The starting design is an 83-residue minibinder set against coenzyme PQQ synthesis protein D (PqqD) from Ketogulonicigenium.

Target sequence: MASLTITEDLPLRLHRQVRLRWDKARGLWLLLAPEKILVPDETCVAVLQELDGGPLAGAIDRLAAKYNAPRDVIAADVIDVLQDLANRGYLLSEEPARHG

Starting design: GLRLIRVRYSIEKPDGSKPFVEVPDPPSRLAAYQVIFDTADAILNGKAPDTDLARQFRRRFSPADRSLMRDVLREQIAELRAQ

Predicted complex (target, then binder):
Amino acid sequence: MASLTITEDLPLRLHRQVRLRWDKARGLWLLLAPEKILVPDETCVAVLQELDGGPLAGAIDRLAAKYNAPRDVIAADVIDVLQDLANRGYLLSEEPARHG
Amino acid sequence: GLRLIRVRYSIEKPDGSKPFVEVPDPPSRLAAYQVIFDTADAILNGKAPDTDLARQFRRRFSPADRSLMRDVLREQIAELRAQ
Repeated sequence: MASLTITEDLPLRLHRQVRLRWDKARGLWLLLAPEKILVPDETCVAVLQELDGGPLAGAIDRLAAKYNAPRDVIAADVIDVLQDLANRGYLLSEEPARHG
Repeated sequence: GLRLIRVRYSIEKPDGSKPFVEVPDPPSRLAAYQVIFDTADAILNGKAPDTDLARQFRRRFSPADRSLMRDVLREQIAELRAQ
């Protein structure tokens, strides 16, 4: 699988075999994949909950508004988190990248 | 089809650690998941299987990690069997 370079134009969602699930028994979030379980921190969960398959720019806008924080700071943090997850195979872009 | 050389199952932690267990030469992914589940369950129930997989579990996973992996595998095995 070709690795994704995370940019704001990129339509993003969790890979179809990956699920974000609240584990009530343990009081934590899990990111479940076919052969691995990721225990994400709060920042990672907040970012993942905003992915809807549309361009990442929309998720960044919503997060900046939600946390009343500078958009450029939010964008940098979001891209860092998502680049790590993309490198580890947790994300999917269903449309070919449209940016140059 | 394709030959499975080994199946590895990991827990990836916020601190960057990625402990894993590995099943060599499983006949299928489902079989690998089943033996990983059975081993975690046996250890959690106080049994001491004398297998390499059980030694990997004791060396690499806390009781909490074993319980987590077992519970997730139960669900994933059910899903694979339903396919």

The binder's first strand pairs with the target, Ser10 and Glu12 making backbone hydrogen bonds to target Glu35, Ile37 and Val39. Its third helix lays Leu68 and Val72 on a hydrophobic patch of target Leu30, Leu32 and Ile37, while binder Asp71, Glu75 and Glu79 form salt bridges with target Arg26, Arg21 and Arg19, respectively. From the first helix, binder Arg29 and Tyr33 reach target Glu35.

Every structure and effect here comes from computed models and their comparison, not from measurement. Each variant is built on and judged against the best design so far, called the template, and all mutations are in the binder.

Q: In what direction, if any, would methionine in place of Leu68 move binding? The leucine rests against target Arg26, Leu30 and Ile37.

A: No direction; predicted binding stays about the same, and the template is kept. Methionine retains target Arg26 and Leu30 and trades Ile37 for Val39, while some contacts elsewhere lapse. A flexible hydrophobic chain of similar size seems an adequate substitute.

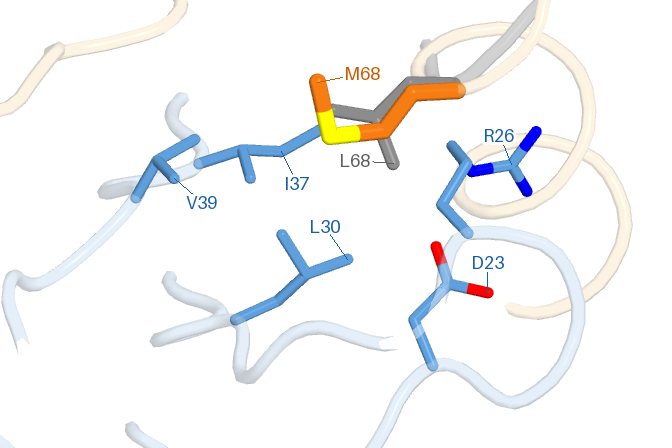
Methionine (orange) in place of Leu68 (gray), with target Asp23, Arg26, Leu30, Ile37 and Val39 in blue. These views use one predicted model apiece and draw its polar contacts as dashes; only those that persist from model to model count as bonds in the text.

Q: Does combining aspartate in place of Glu12, lysine in place of Leu68 and phenylalanine in place of Asp71 impair binding? The Glu12 side chain meets target Leu38, Arg88 and Tyr90, Leu68 covers the hydrophobic patch, and Asp71 pairs with target Arg26.

A: Yes, predicted binding is severely impaired. No reliable bound arrangement emerges. Shortening one acid, removing another and putting a charge on the patch could each hurt, but this variant cannot separate them.

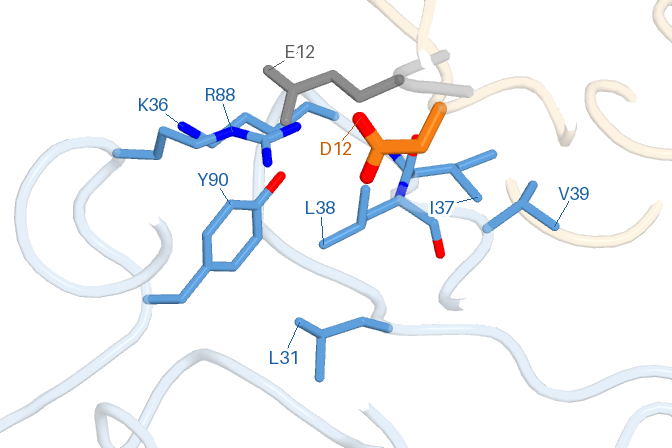
Aspartate in place of Glu12, overlaid on the template's pose near target Leu38, Arg88 and Tyr90.

Q: If we introduce leucine in place of Val72, which sits against target Leu32 and Ile37, should we expect the binder to improve?

A: No, expect a steep decline. The binder can no longer be placed with confidence. Leucine is also hydrophobic but reaches farther, so the helix probably lies too close to the target here to accommodate it.

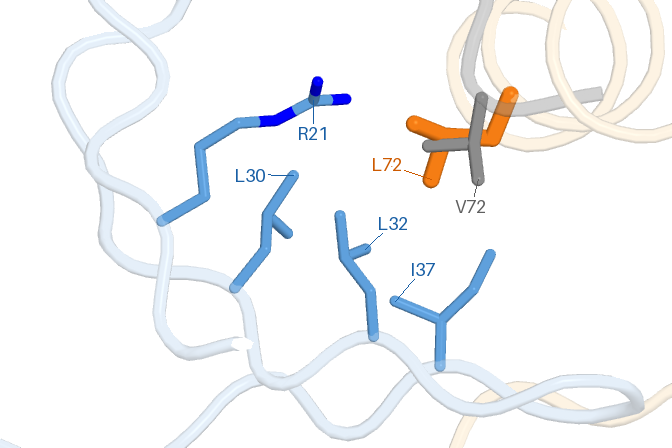
Leucine in place of Val72, with target Arg21, Leu30, Leu32 and Ile37.

Q: Which way, if any, would phenylalanine in place of Leu68 move binding? The leucine contacts target Arg26, Leu30 and Ile37.

A: Sharply downward, by prediction. The model finds no dependable docking position. Since methionine is tolerated, the likely trouble is the width and rigidity of the ring.

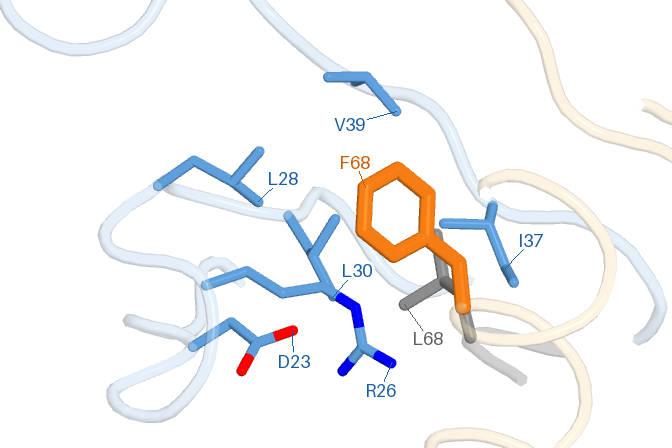
Phenylalanine in place of Leu68, near target Arg26, Leu28, Leu30 and Ile37.

Q: Does glutamate in place of Pro24 impair binding? This proline, in the second strand, has no lasting contact with the target.

A: No, it improves predicted binding, and this variant becomes the template. Glutamate makes no lasting contact either, and binder Arg29 loses its hold on target Glu35, so the contacts do not explain the gain. Proline lacks a backbone NH, and replacing it may make the strand more regular.

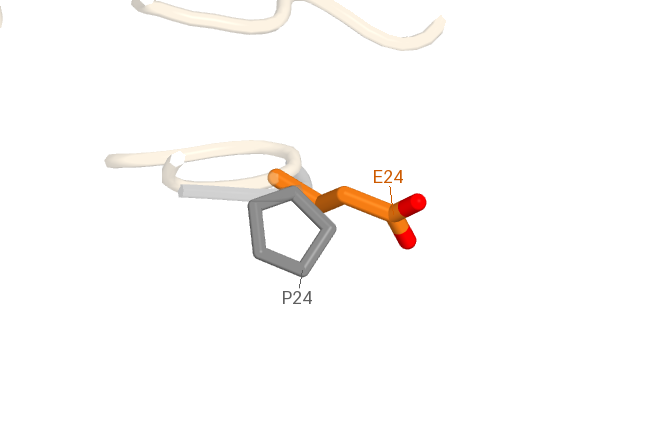
Glutamate in place of Pro24, with no target residue near enough to show.

Q: If we put phenylalanine in place of Leu68 on this template, should we expect improvement? The leucine still lies on target Arg26, Leu30 and Ile37.

A: No, expect a large decline again. The modelled complex is too uncertain to read, which suggests that the change in the second strand does nothing to make room for the ring.

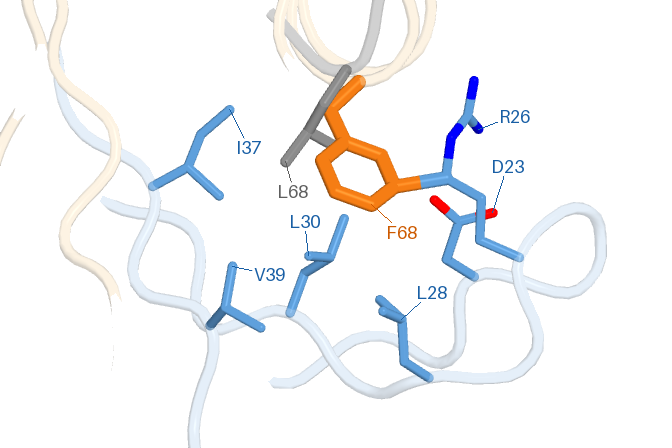
Phenylalanine in place of Leu68, among target Asp23, Arg26, Leu28, Leu30, Ile37 and Val39.

Q: In what direction, if any, would aspartate in place of Glu12 move binding on its own? The glutamate pairs its backbone with target Ile37 and Val39, touches Leu38, forms a salt bridge with Arg88 and hydrogen-bonds to Tyr90.

A: Downward, in the prediction. Aspartate still reaches target Arg88 and Tyr90, but target Val39 loses both the backbone bond and its contact with binder Pro14. The shorter acid may keep its partners only by pulling the end of the strand out of position.

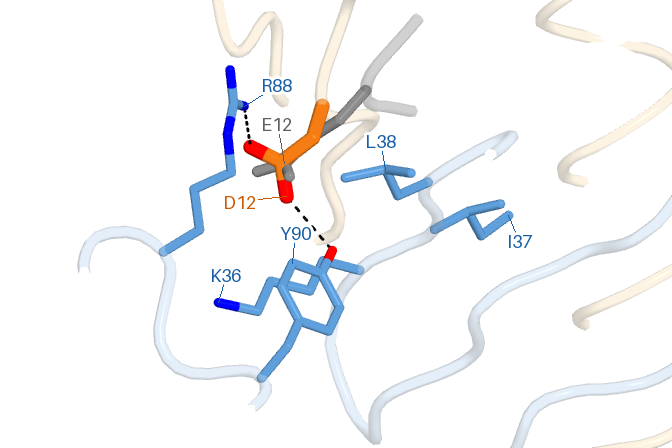
Aspartate in place of Glu12, with target Lys36, Ile37, Leu38, Arg88 and Tyr90.

Q: Does aspartate in place of Ala31, a first-helix residue with no consistent target contact, impair binding?

A: No, modelled binding improves, and the mutation joins the template. The aspartate does not engage the target itself. However, binder Val7 now touches target Glu35, binder Arg29 regains its salt bridge there, and binder Tyr33 hydrogen-bonds to it, while bonds to the backbone of target Ala33 and Pro34 are lost. The benefit may come from a small shift of the helix.

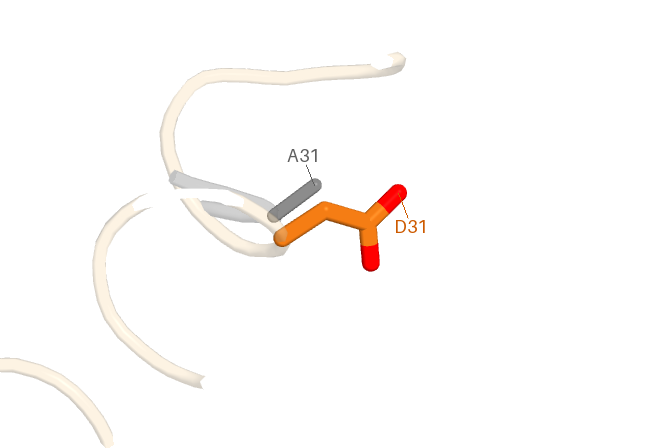
Aspartate in place of Ala31, with no target residue close by.

Q: If we introduce tryptophan in place of Ser67, should we expect improvement? This third-helix serine hydrogen-bonds to target Arg26 through both a side-chain and a backbone interaction.

A: No, expect a large decline. Only the backbone interaction survives. Binder Tyr33 also loses its bond to target Glu35, though binder Gln76 recovers one to target Ala33. Losing the hydroxyl and adding bulk beside the arginine may both be costly.

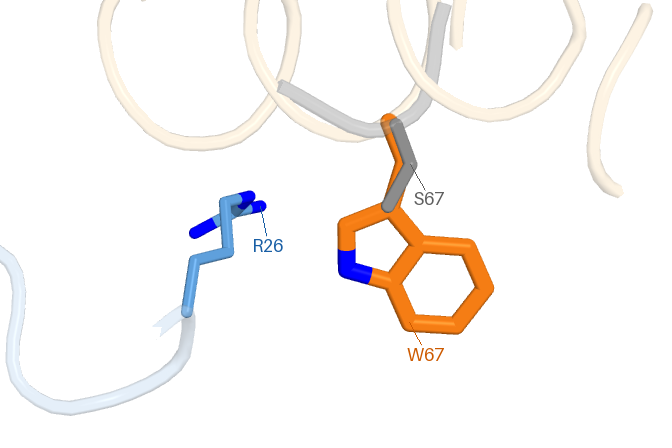
Tryptophan in place of Ser67, beside target Arg26.

Q: Which way, if any, would tyrosine in place of Lys13 move binding? The lysine, in the loop after the first strand, only grazes target Val39.

A: Upward, by prediction, and the tyrosine is carried forward. It settles against target Val39, probably offering that hydrophobic side chain a broader, firmer surface than a mobile lysine can.

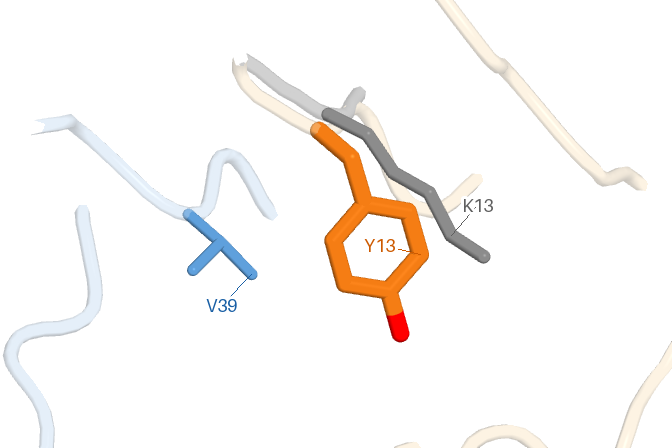
Tyrosine in place of Lys13, beside target Val39.

Q: Does combining valine in place of Ile5, alanine in place of Pro26 and serine in place of Ala64 impair binding? They lie in the first strand, second strand and third helix, respectively, and none stays in touch with the target.

A: No, computed binding improves, and all three enter the template. The new residues also stay off the interface, but binder Tyr9 now leans on target Pro34. The effect is presumably indirect and cannot be assigned to any one mutation.

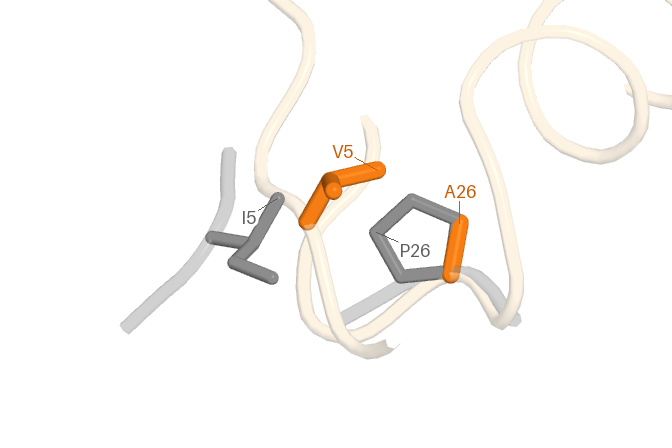
Valine in place of Ile5 and alanine in place of Pro26, with the earlier binder overlaid on the new pose and no target residue nearby.

Q: If we introduce valine in place of Glu12, whose acid group engages target Arg88 and Tyr90, should we expect improvement?

A: No, expect a decline. Valine preserves the strand pairing and touches target Lys36 and Leu38, but gives up the salt bridge and the side-chain hydrogen bond. Bonds from binder Tyr9 and Gln76 to the backbone of target Pro34 also disappear. Hydrophobic contact apparently cannot make up for the acid.

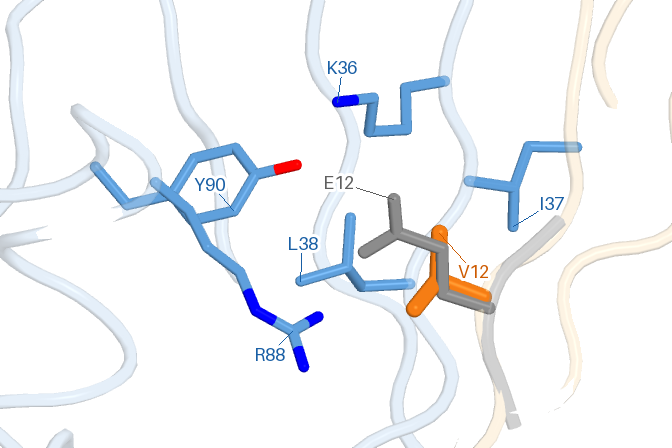
Valine in place of Glu12, with target Lys36, Ile37, Leu38, Arg88 and Tyr90.

Q: In what direction, if any, would glutamine in place of Glu79 move binding? The glutamate forms a salt bridge with target Arg19.

A: No direction; predicted binding roughly holds, and the template is unchanged. The neutral glutamine merely brushes the arginine. This salt bridge seems to add little, perhaps because it is exposed to water.

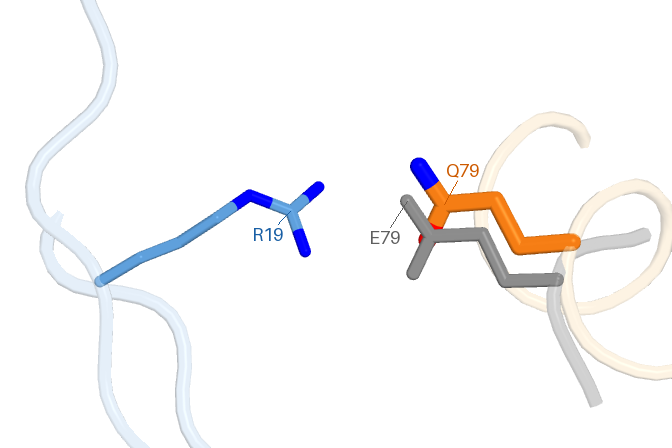
Glutamine in place of Glu79, beside target Arg19.

Q: Does lysine in place of Tyr13, whose ring lies on target Val39, impair binding?

A: Yes, binding is predicted to weaken. The restored lysine finds no stable partner on the target, which supports the idea that the tyrosine's contact is useful.

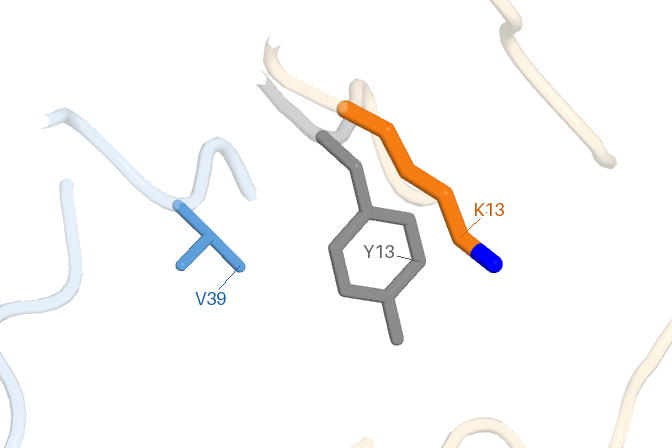
Lysine in place of Tyr13, with target Val39.

Q: If we introduce glutamate in place of Met69, a third-helix residue that just skims target Ile37, should we expect improvement?

A: No, expect a decline. Glutamate has the same faint contact. Binder Leu68 picks up target Ile37, but binder Tyr9 and Gln76 let go of target Pro34. A charge in these hydrophobic surroundings may disturb how the helix is seated.

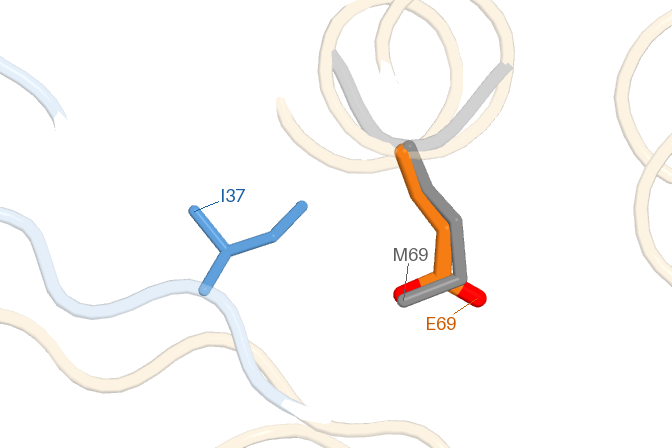
Glutamate in place of Met69, near target Ile37.

Q: Which way, if any, would tyrosine in place of Leu68 move binding? In this template the leucine touches target Arg26 and Leu30.

A: Downward, in the model. Tyrosine keeps both contacts and adds target Val39, but binder Pro14 slides from that valine to target Pro40, and binder Val7 and Ile11 lose their contacts. As with phenylalanine, whose penalty on earlier templates is larger, the ring probably crowds the interface.

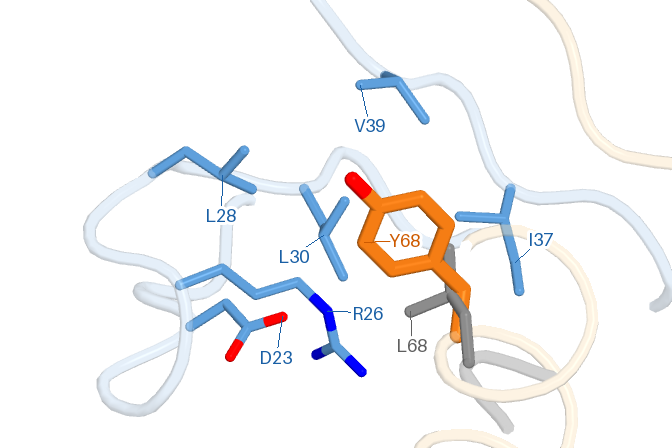
Tyrosine in place of Leu68, near target Arg26, Leu30, Ile37 and Val39.

Q: Does phenylalanine in place of Tyr13, which rests on target Val39, impair binding?

A: Yes, predicted binding is impaired. The ring still meets that valine, so the contacts leave the loss unexplained. Tyrosine's hydroxyl may suit a partly exposed loop position better.

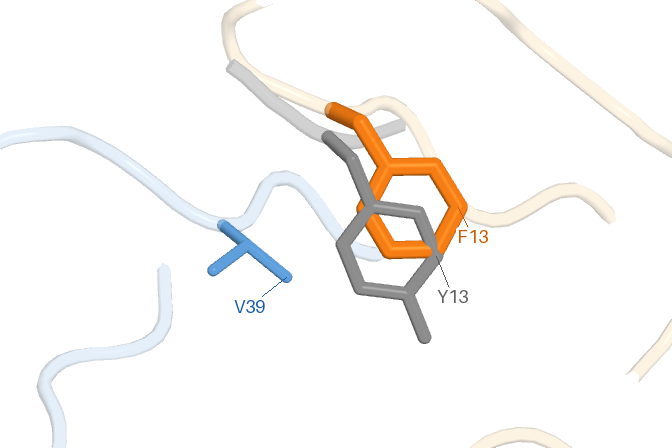
Phenylalanine in place of Tyr13, beside target Val39.

The best design overall is predicted to bind far better than the start, with a confidently modelled interface. It carries valine in place of Ile5, tyrosine in place of Lys13, glutamate in place of Pro24, alanine in place of Pro26, aspartate in place of Ala31 and serine in place of Ala64.

Final design: GLRLVRVRYSIEYPDGSKPFVEVEDAPSRLDAYQVIFDTADAILNGKAPDTDLARQFRRRFSPSDRSLMRDVLREQIAELRAQ

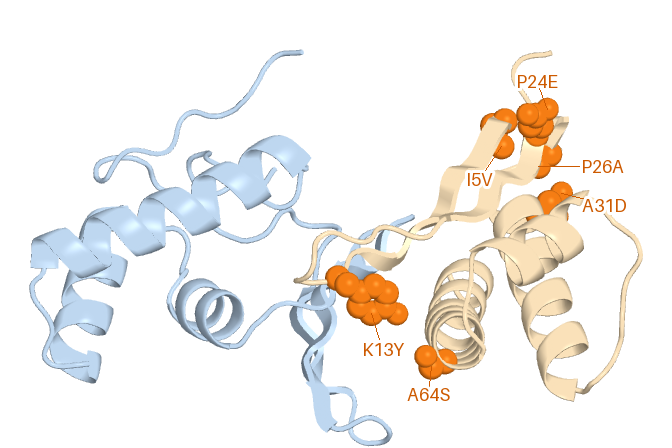
The whole final complex, with the target pale blue, the binder pale orange and side chains that differ from the start as orange spheres.

The predictions favor a binder whose first strand pairs with target Glu35, Ile37 and Val39. Binder position 12 does best as glutamate, long enough to reach target Arg88 and Tyr90 with that pairing intact, and position 13 as tyrosine against target Val39. Away from the interface, they favor acids at binder positions 24 and 31, for reasons that remain uncertain.

On the binder's third helix, they favor leucine or methionine at 68 and a compact valine at 72 over the hydrophobic patch, with serine at 67 beside target Arg26. Acids at binder positions 71 and 75 meet target arginines, though neither is tested alone, and the charge at 79 appears dispensable. The changes to avoid in the binder are aspartate or valine at 12, lysine or phenylalanine at 13, aromatic rings at 67 or 68, an acid at 69 and the longer leucine at 72.